Antibody Fv design against lentiviral Rev

The target is the lentiviral protein Rev: MPLGPEERRLLRLIAFLYRSNPYPSVEGTARQRRRARRRWKNRQKQIYALAERIWGTRQEDQLVQAIDQLVLDTQHLVTQQLPDPPSQA

The starting Fv, with its heavy chain (HC) and light chain (LC) each numbered sequentially: VH: EVQLVESGGGLVQPGGSLRLSCAASGFDFEFSMMHWVRQATGKGLEWVSGILPKFLKLYPDSVKGRFTISRENAKNSLYLQMNSLRAGDTAVYYCARGDIRNPDSLFDMDVWGQGTTVTVSS VL: DIQMTQSPSTLSASVGDRVTITCRASQSIGDNLAWYQQKPGKAPKLLIYKANRLQSGVPSRFSGSGSGTEFTLTISSLQPDDFATYYCKQNILPWTFGQGTKVEIK

In silico complex, binder last:
Amino acid sequence: MPLGPEERRLLRLIAFLYRSNPYPSVEGTARQRRRARRRWKNRQKQIYALAERIWGTRQEDQLVQAIDQLVLDTQHLVTQQLPDPPSQA
Amino acid sequence: EVQLVESGGGLVQPGGSLRLSCAASGFDFEFSMMHWVRQATGKGLEWVSGILPKFLKLYPDSVKGRFTISRENAKNSLYLQMNSLRAGDTAVYYCARGDIRNPDSLFDMDVWGQGTTVTVSS
Amino acid sequence: DIQMTQSPSTLSASVGDRVTITCRASQSIGDNLAWYQQKPGKAPKLLIYKANRLQSGVPSRFSGSGSGTEFTLTISSLQPDDFATYYCKQNILPWTFGQGTKVEIK
């Protein structure tokens, strides 16, 4: 049994959200670096909480499909609305 | 320093069970994606499991239903429970980290342990 | 599942040679490809990610190219430390490795 398309969608979403929260640089004082890492960790927790809600809300097919279109990515360079008869062509 | 140390390998009969452990240190384990990858003697690499920090566990068809990945973030520990073992599961098992600090390599394995050997034989 | 096929399976080369290893995916994977190096008795080491980006600490003689279904790892001037087995890995779930290319001393 192959892995499901929903796991692939979730991983694409997580990769997209990770890109929005870049890990802080190693520049600055030790205090500045600790504060930046704390902020980064807090946002990572928010990203995981959002991803977990989307995963649990599987009946929001339109949201998941819209996110999938947004991050349907470097492989095909196309976007698609809702997928039923118009699959990704 | 970043380190991963596997343990729990050994000799087991077909149909038996083993539990592998991976002790992590030197990084933010709770935010990292973690993997198990195996390699039979003289063979290539095979991904056998992955786990997101909080909730999603991933398996290829070859081990699904037989292997269970888990983690204890408070202990910086990753586990692989292997049930219904077969001769084809004989391999060195590596624990590996996905580095969340670089989203371009998020699903790649930038740190590996030394491996622990599982032998499934009568 | 996406199958990764490497060529050649084994390659004999001398120090100083330019070495090229190829990897083919059974479906388009965009730039979702990494290269790993493994020496006998050791764990693999990440060399290249996202098809062409050099991992920190990897010598600049290593480079990657390609996208879609065809990818290349190049070692511009082979060094003694580079005799090893090289694996590509694709990052479309489930993750799969190529079968490996062994680079041996001629």

Every structure and outcome here comes from a model's prediction, and none from an experiment.

Trial 1. The changes are HC R101K, in CDR-H3, and LC Q55H, in CDR-L2. R101 rests on target Y23, while Q55 has no steady contact. The pair is predicted to outperform the starting sequence and becomes the parent sequence for what follows. K101 keeps Y23, and H55 stays off the target. Elsewhere, HC K54 gains a salt bridge to target E52, while HC I100 loosens from target Y18 and W40. These contacts do not clearly explain the gain.

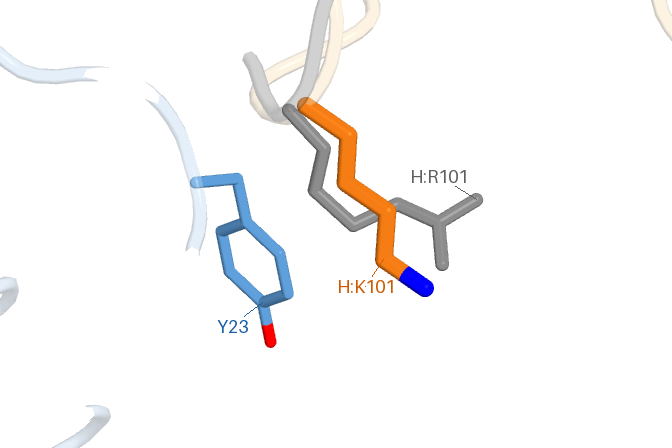
HC R101K beside target Y23, with the old side chain gray, the new one orange and target residues blue. The close-ups each come from a single predicted structure, whose polar contacts are dashed; the description keeps to bonds found in a majority of the models.

Trial 2. HC D28E alters a CDR-H1 salt bridge to target K41, and LC W95V replaces a CDR-L3 ring lying on target L11. Predicted affinity worsens sharply, and the parent sequence stays. E28 preserves the salt bridge, but V95 makes no lasting contact, and HC W47 and L52 lose target L3 and L11, respectively. Removing the tryptophan is the likelier cause, since its bulk may support this hydrophobic patch.

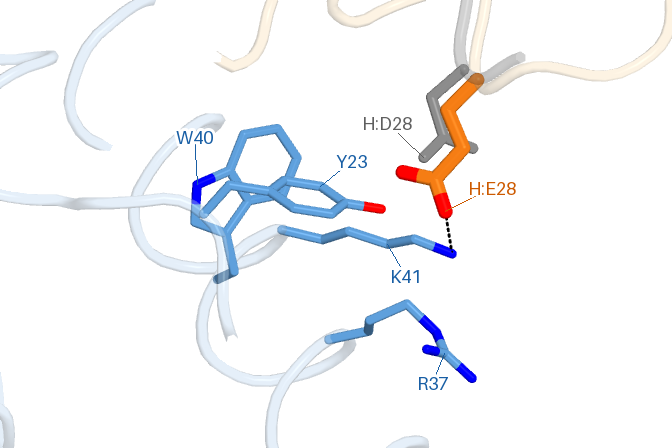
HC D28E with target Y23, R37, W40 and K41.

Trial 3. HC P53F replaces a CDR-H2 proline touching target Y48, and HC I100V shortens a CDR-H3 residue that only grazes target Y18 and W40. With these introduced, the modelled interaction strengthens, and both carry forward. F53 reaches target I14, Y18, Y48 and A51, while V100 settles against Y18 and W40. The ring plausibly fills a hydrophobic space between target helices, though the valine's closer fit may matter too.

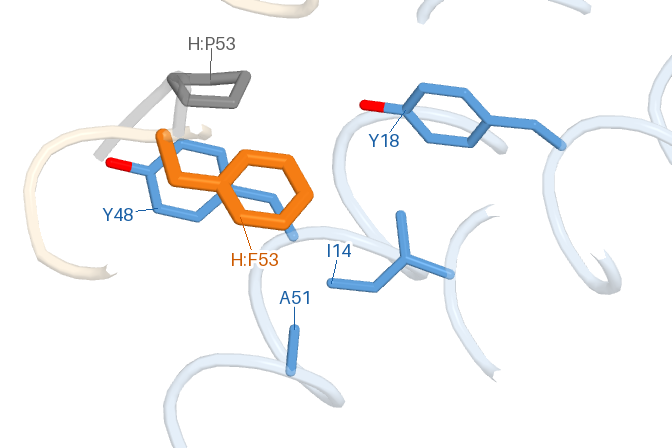
HC P53F with target I14, Y18, Y48 and A51.

Trial 4. LC I92E and L93N both lie in CDR-L3. I92 brushes target R8, while L93 contacts target L3, E7, R8 and L11, with a backbone hydrogen bond to R8. Calculations indicate that the pair is roughly neutral toward complex formation, and it is not kept. E92 forms salt bridges with target R8 and R12, but N93 retains only packing against R8. Charge pairing may be offsetting lost hydrophobic contact.

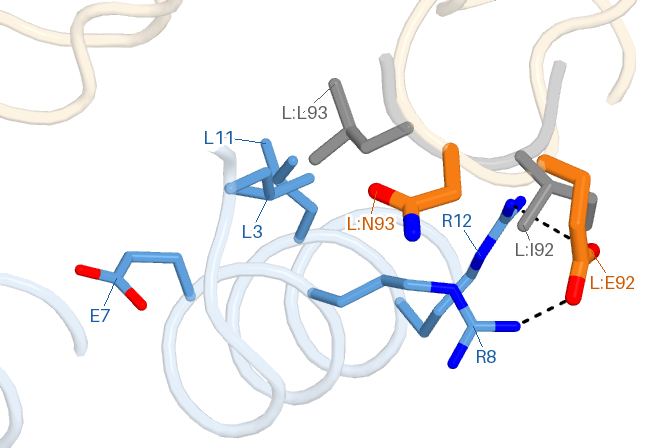
LC I92E and L93N with target L3, E7, R8, L11 and R12.

Trial 5. LC L93N, at the leucine spanning target L3, E7, R8 and L11, now comes with LC P94G, at a proline resting on target L3. Predicted binding is higher, making this the parent sequence. N93 contacts R8 and hydrogen bonds to the backbone of target L3, while G94 skims target P2 and L3. That bond is absent in trial 4, so glycine's flexibility may help the asparagine reach it, although neither change is tested alone.

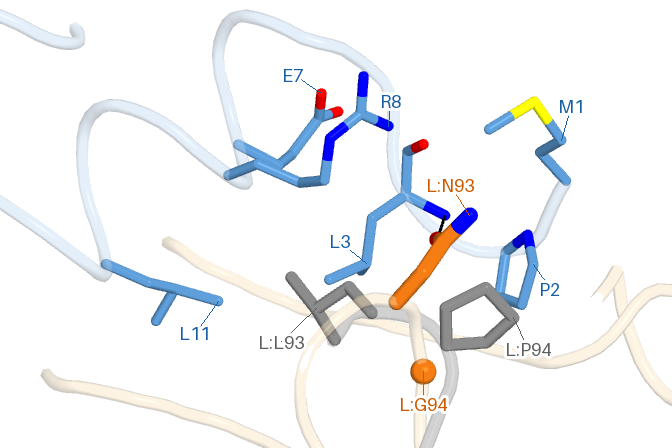
LC L93N and P94G with target M1, P2, L3, E7, R8 and L11.

Trial 6. HC L52P replaces a CDR-H2 contact with target I14, and HC L106G removes a CDR-H3 side chain covering target A15 and Y18. The variant's computed binding is judged worse than that of the parent sequence, which stands. P52 touches target L11 instead, G106 loses its hold, and HC L56 leaves target E7 and L11. Both changes probably reduce nonpolar coverage of this helix.

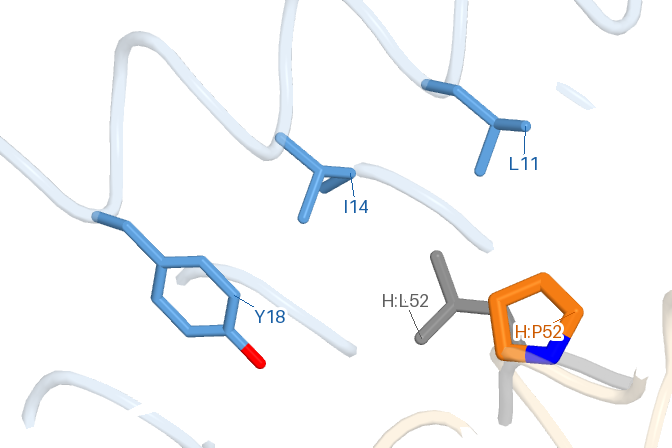
HC L52P with target L11, I14 and Y18.

Trial 7. The changes are HC F31Q and P103M. F31, in CDR-H1, lies against target W40, K41, Q44, K45 and Y48, with a backbone hydrogen bond to Y18; P103, in CDR-H3, contacts target Y18 and R19. The pair is predicted to underperform the parent sequence by a wide margin and is dropped. Q31 adds a hydrogen bond to Q44 but loses K41, K45 and Y48, and M103 keeps only R19. One polar bond seems a poor substitute for a broad aromatic face, though M103 may share the cost.

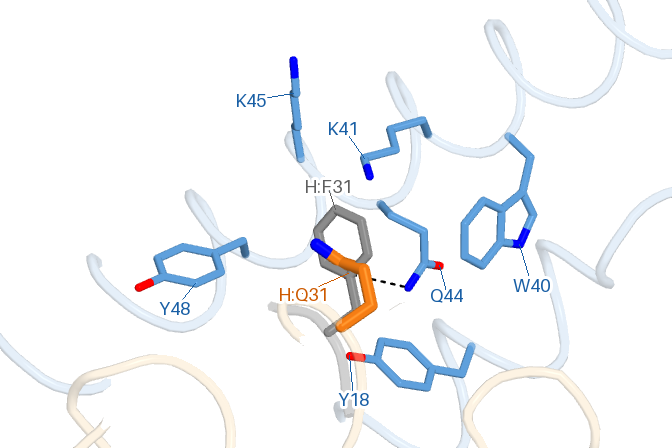
HC F31Q with target Y18, W40, K41, Q44, K45 and Y48.

Trial 8. HC E30R reverses a CDR-H1 charge at the fringe of target K45 and Y48, and HC L58F enlarges a CDR-H2 residue touching target L3 and E7. Expected affinity worsens, so neither is retained. R30 leans on Y48 and F58 adds target L11, but HC D28 and F31 both lose target W40. A positive charge near the target's lysines may unsettle CDR-H1, although the larger ring could also be responsible.

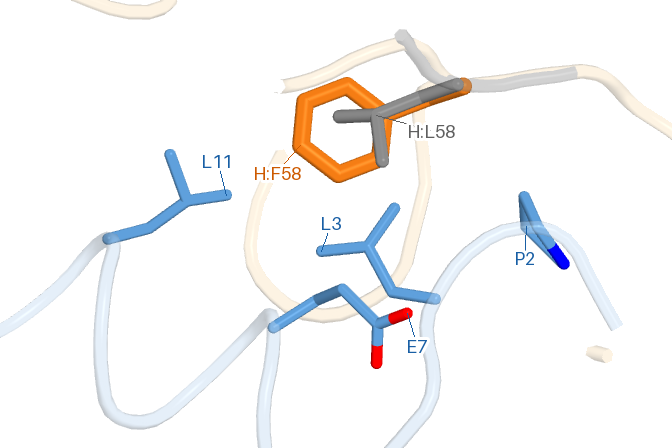
HC L58F with target P2, L3, E7 and L11.

Trial 9. HC K54S alters a CDR-H2 residue with a backbone hydrogen bond to target Y48, and LC N32D alters a CDR-L1 residue with no steady contact. Once they are introduced, the modelled interaction persists about as before, and the parent sequence remains. S54 keeps the bond and adds another to Y48, while D32 stays clear of the target. The lysine side chain appears dispensable.

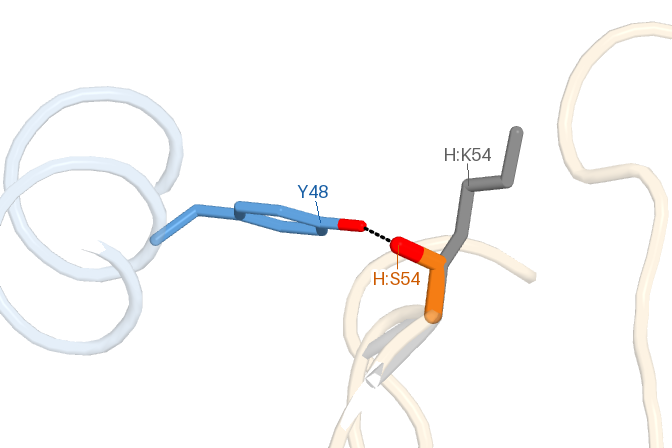
HC K54S beside target Y48.

Trial 10. HC K54S, at the same Y48 contact, is now paired with HC S105L, at a CDR-H3 position that does not engage the target. Calculations indicate little effect on complex formation, and neither is adopted. S54 again makes both bonds to target Y48, and L105 finds no partner. With trial 9, this suggests that the extra hydrogen bond offers little net benefit.

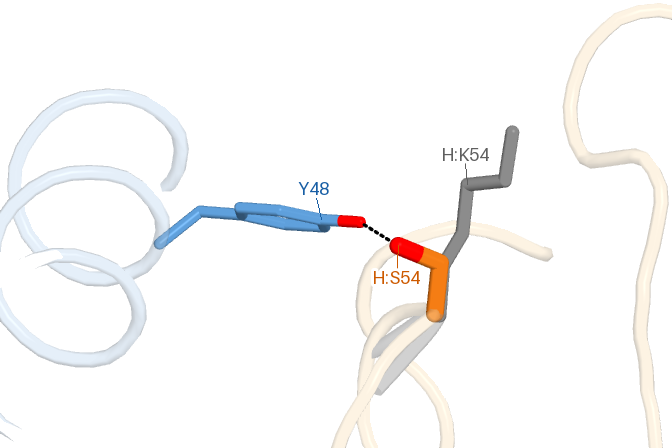
HC K54S, from the variant with HC S105L, beside target Y48.

Trial 11. HC F55Y adds a hydroxyl to a CDR-H2 ring lying on target A51, E52 and W55. HC F107N replaces a CDR-H3 ring on target L11 and A15. Predicted binding is much lower, and the parent sequence is kept. Y55 makes only glancing contact with E52 and W55, and N107 disengages. Two hydrophobic contacts weaken together, which probably explains the size of the loss.

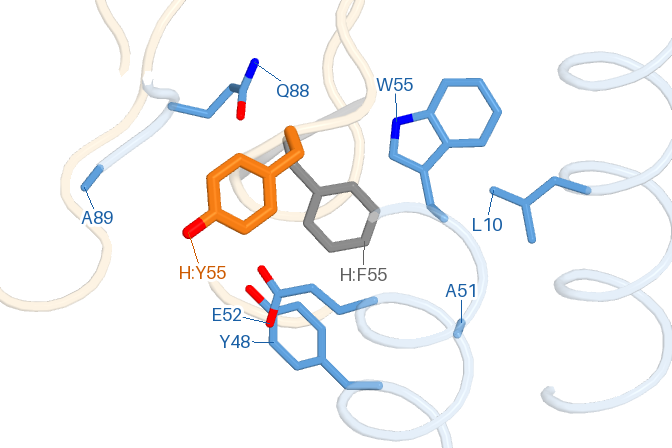
HC F55Y with target L10, Y48, A51, E52 and W55.

Trial 12. HC F31Y modifies the ring spanning target W40, K41, Q44, K45 and Y48, and HC P103E replaces the proline on target Y18 and R19. Computed binding is judged worse, and the variant is set aside. Y31 keeps its backbone bond to Y18 but packs only against Q44 and Y48. E103 touches R19 without forming a salt bridge and loses Y18. The glutamate may pay for shedding water without gaining a charge partner.

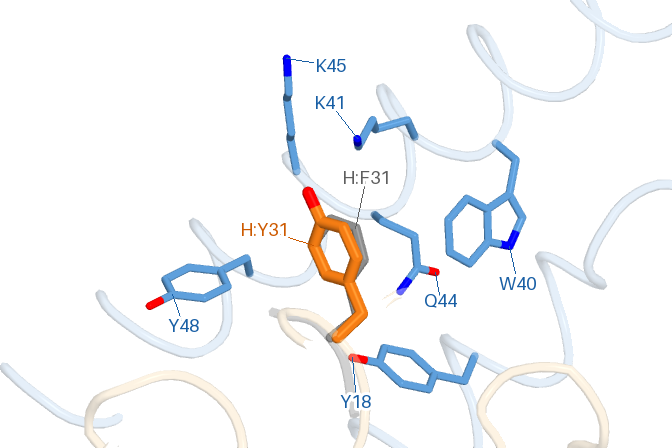
HC F31Y with target Y18, W40, K41, Q44, K45 and Y48.

Trial 13. HC F55Y, at the ring on target A51, E52 and W55, is combined with HC F107E, at the ring on target L11 and A15. The pair is predicted to fall far short of the parent sequence and is discarded. Y55 contacts E52 and W55, with a backbone hydrogen bond to W55, but loses A51. E107 trades its packing for a salt bridge to target R8. Polar residues probably suit position 107 poorly, but F55Y is also present in trial 11 and cannot be cleared.

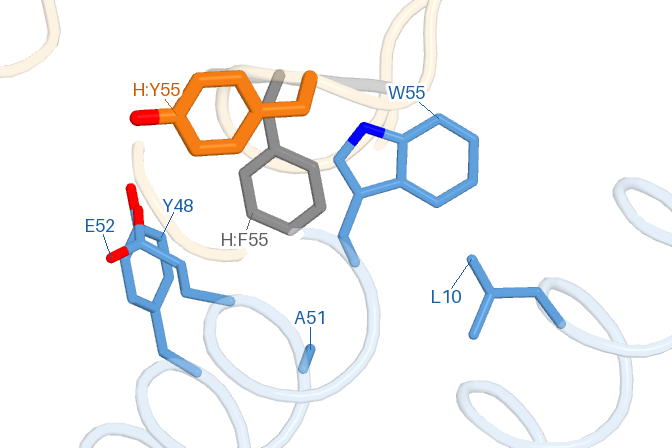
HC F55Y, from the variant with HC F107E, with target L10, Y48, A51, E52 and W55.

Trial 14. HC V100Q replaces the valine on target Y18 and W40. LC N93F replaces the asparagine that touches target R8 and bonds to the L3 backbone. Expected affinity is about maintained, so the parent sequence holds. Q100 only grazes its aromatic partners, while F93 contacts target M1 and R8 and bonds to L3 through its own backbone. Either both positions are tolerant, or a loss and a gain cancel.

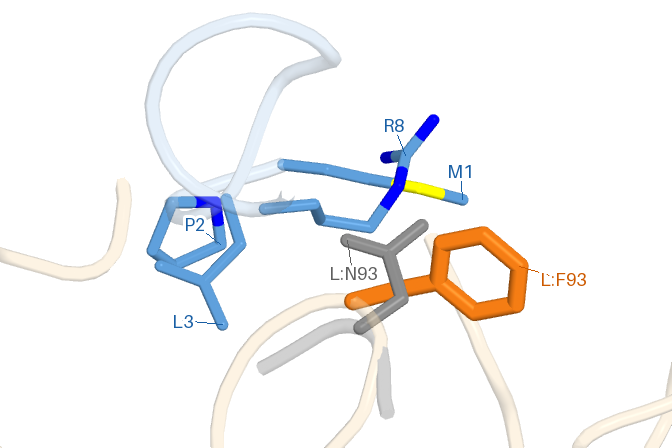
LC N93F with target M1, P2, L3 and R8.

Trial 15. HC F31Y and F107Y add hydroxyls to the rings on target W40, K41, Q44, K45 and Y48 and on target L11 and A15, respectively. The modelled interaction remains about as strong, and neither carries forward. Y31 keeps all its partners except W40, while Y107 retains both and hydrogen bonds to the L11 backbone. Keeping the rings appears sufficient. This points toward P103E as the liability in trial 12, unless Y107 is compensating here.

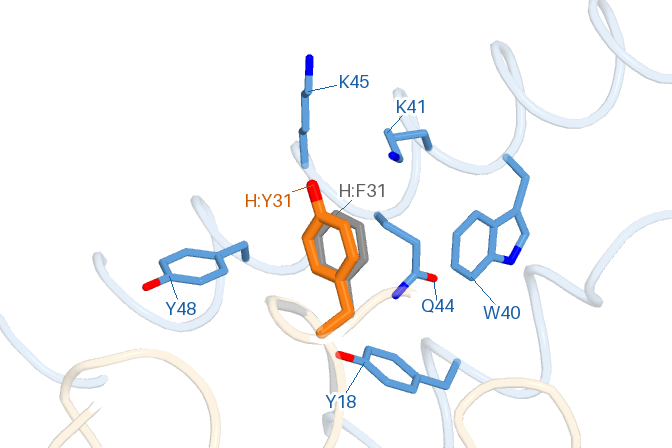
HC F31Y, from the variant with HC F107Y, with target Y18, W40, K41, Q44, K45 and Y48.

Trial 16. HC F53P and V100I restore two starting residues, replacing contacts with target I14, Y48 and A51 and with target Y18 and W40, respectively. Calculations indicate that this disfavors complex formation, so F53 and V100 stay. P53 reaches only Y48, I100 trades Y18 for target Y23, and HC F31 loses Y48. This mirrors trial 3 and suggests that the pair improves hydrophobic fit, without separating their contributions.

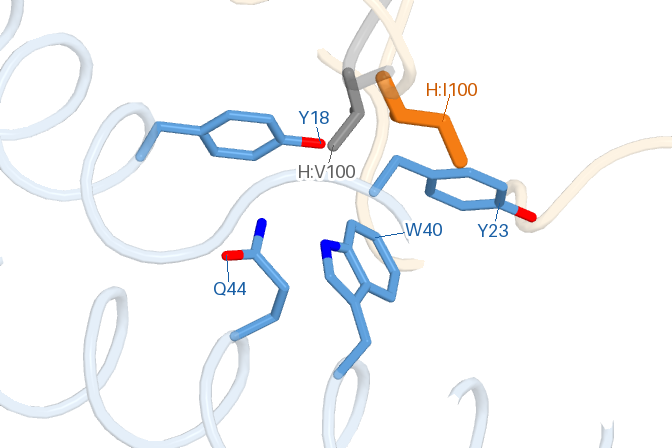
HC V100I with target Y18, Y23, W40 and Q44.

Trial 17. HC D28F replaces the aspartate that touches target W40 and pairs with K41, and HC P103Y replaces the proline on target Y18 and R19. Predicted binding is essentially steady, and the parent sequence is unchanged. F28 exchanges the salt bridge for packing on target Y23 and W40, and Y103 keeps only R19. Aromatic contact may make up for the charge pair. Since Y103 also gives up Y18, that loss alone is unlikely to explain trials 7 and 12.

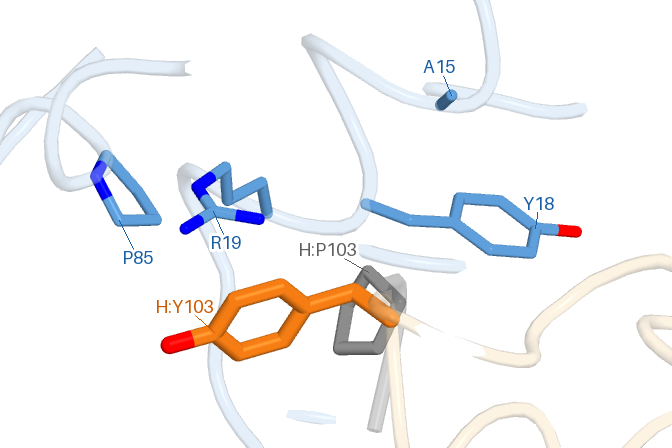
HC P103Y with target A15, Y18, R19 and P85.

The best design comes from trial 5 and carries HC P53F, I100V and R101K with LC Q55H, L93N and P94G. It has a confidently modelled interface and is predicted to bind far better than the start.

Final sequence: VH: EVQLVESGGGLVQPGGSLRLSCAASGFDFEFSMMHWVRQATGKGLEWVSGILFKFLKLYPDSVKGRFTISRENAKNSLYLQMNSLRAGDTAVYYCARGDVKNPDSLFDMDVWGQGTTVTVSS VL: DIQMTQSPSTLSASVGDRVTITCRASQSIGDNLAWYQQKPGKAPKLLIYKANRLHSGVPSRFSGSGSGTEFTLTISSLQPDDFATYYCKQNINGWTFGQGTKVEIK

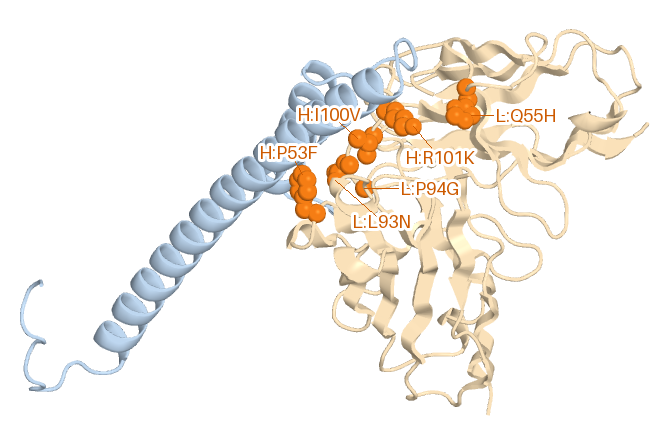
The final complex, with the target pale blue, the binder pale orange and side chains that differ from the start as orange spheres.

The predictions favor broad hydrophobic coverage of Rev's helices. Aromatic rings suit HC 31, along target W40 to Y48; HC 53, against target I14, Y48 and A51; HC 55, against target A51, E52 and W55; and HC 107, over target L11 and A15. Phenylalanine serves at all four, and tyrosine appears tolerated at 31 and 107. Leucines at HC 52 and 106, valine at HC 100 and tryptophan at LC 95 accompany the best predicted binding.

Around this core, HC D28 and D104 pair with target K41 and R19, though the D28 bridge appears replaceable. LC N93 with G94 is favored beside the target's N-terminal backbone, while HC 54, HC 105 and LC 32 accept the changes tried.

The predictions argue against shrinking the hydrophobic contacts or trading the core rings for polar side chains, even when a new hydrogen bond or salt bridge results. They also counsel caution with HC F55Y, P103E, E30R and L58F, although each is seen only alongside a second change.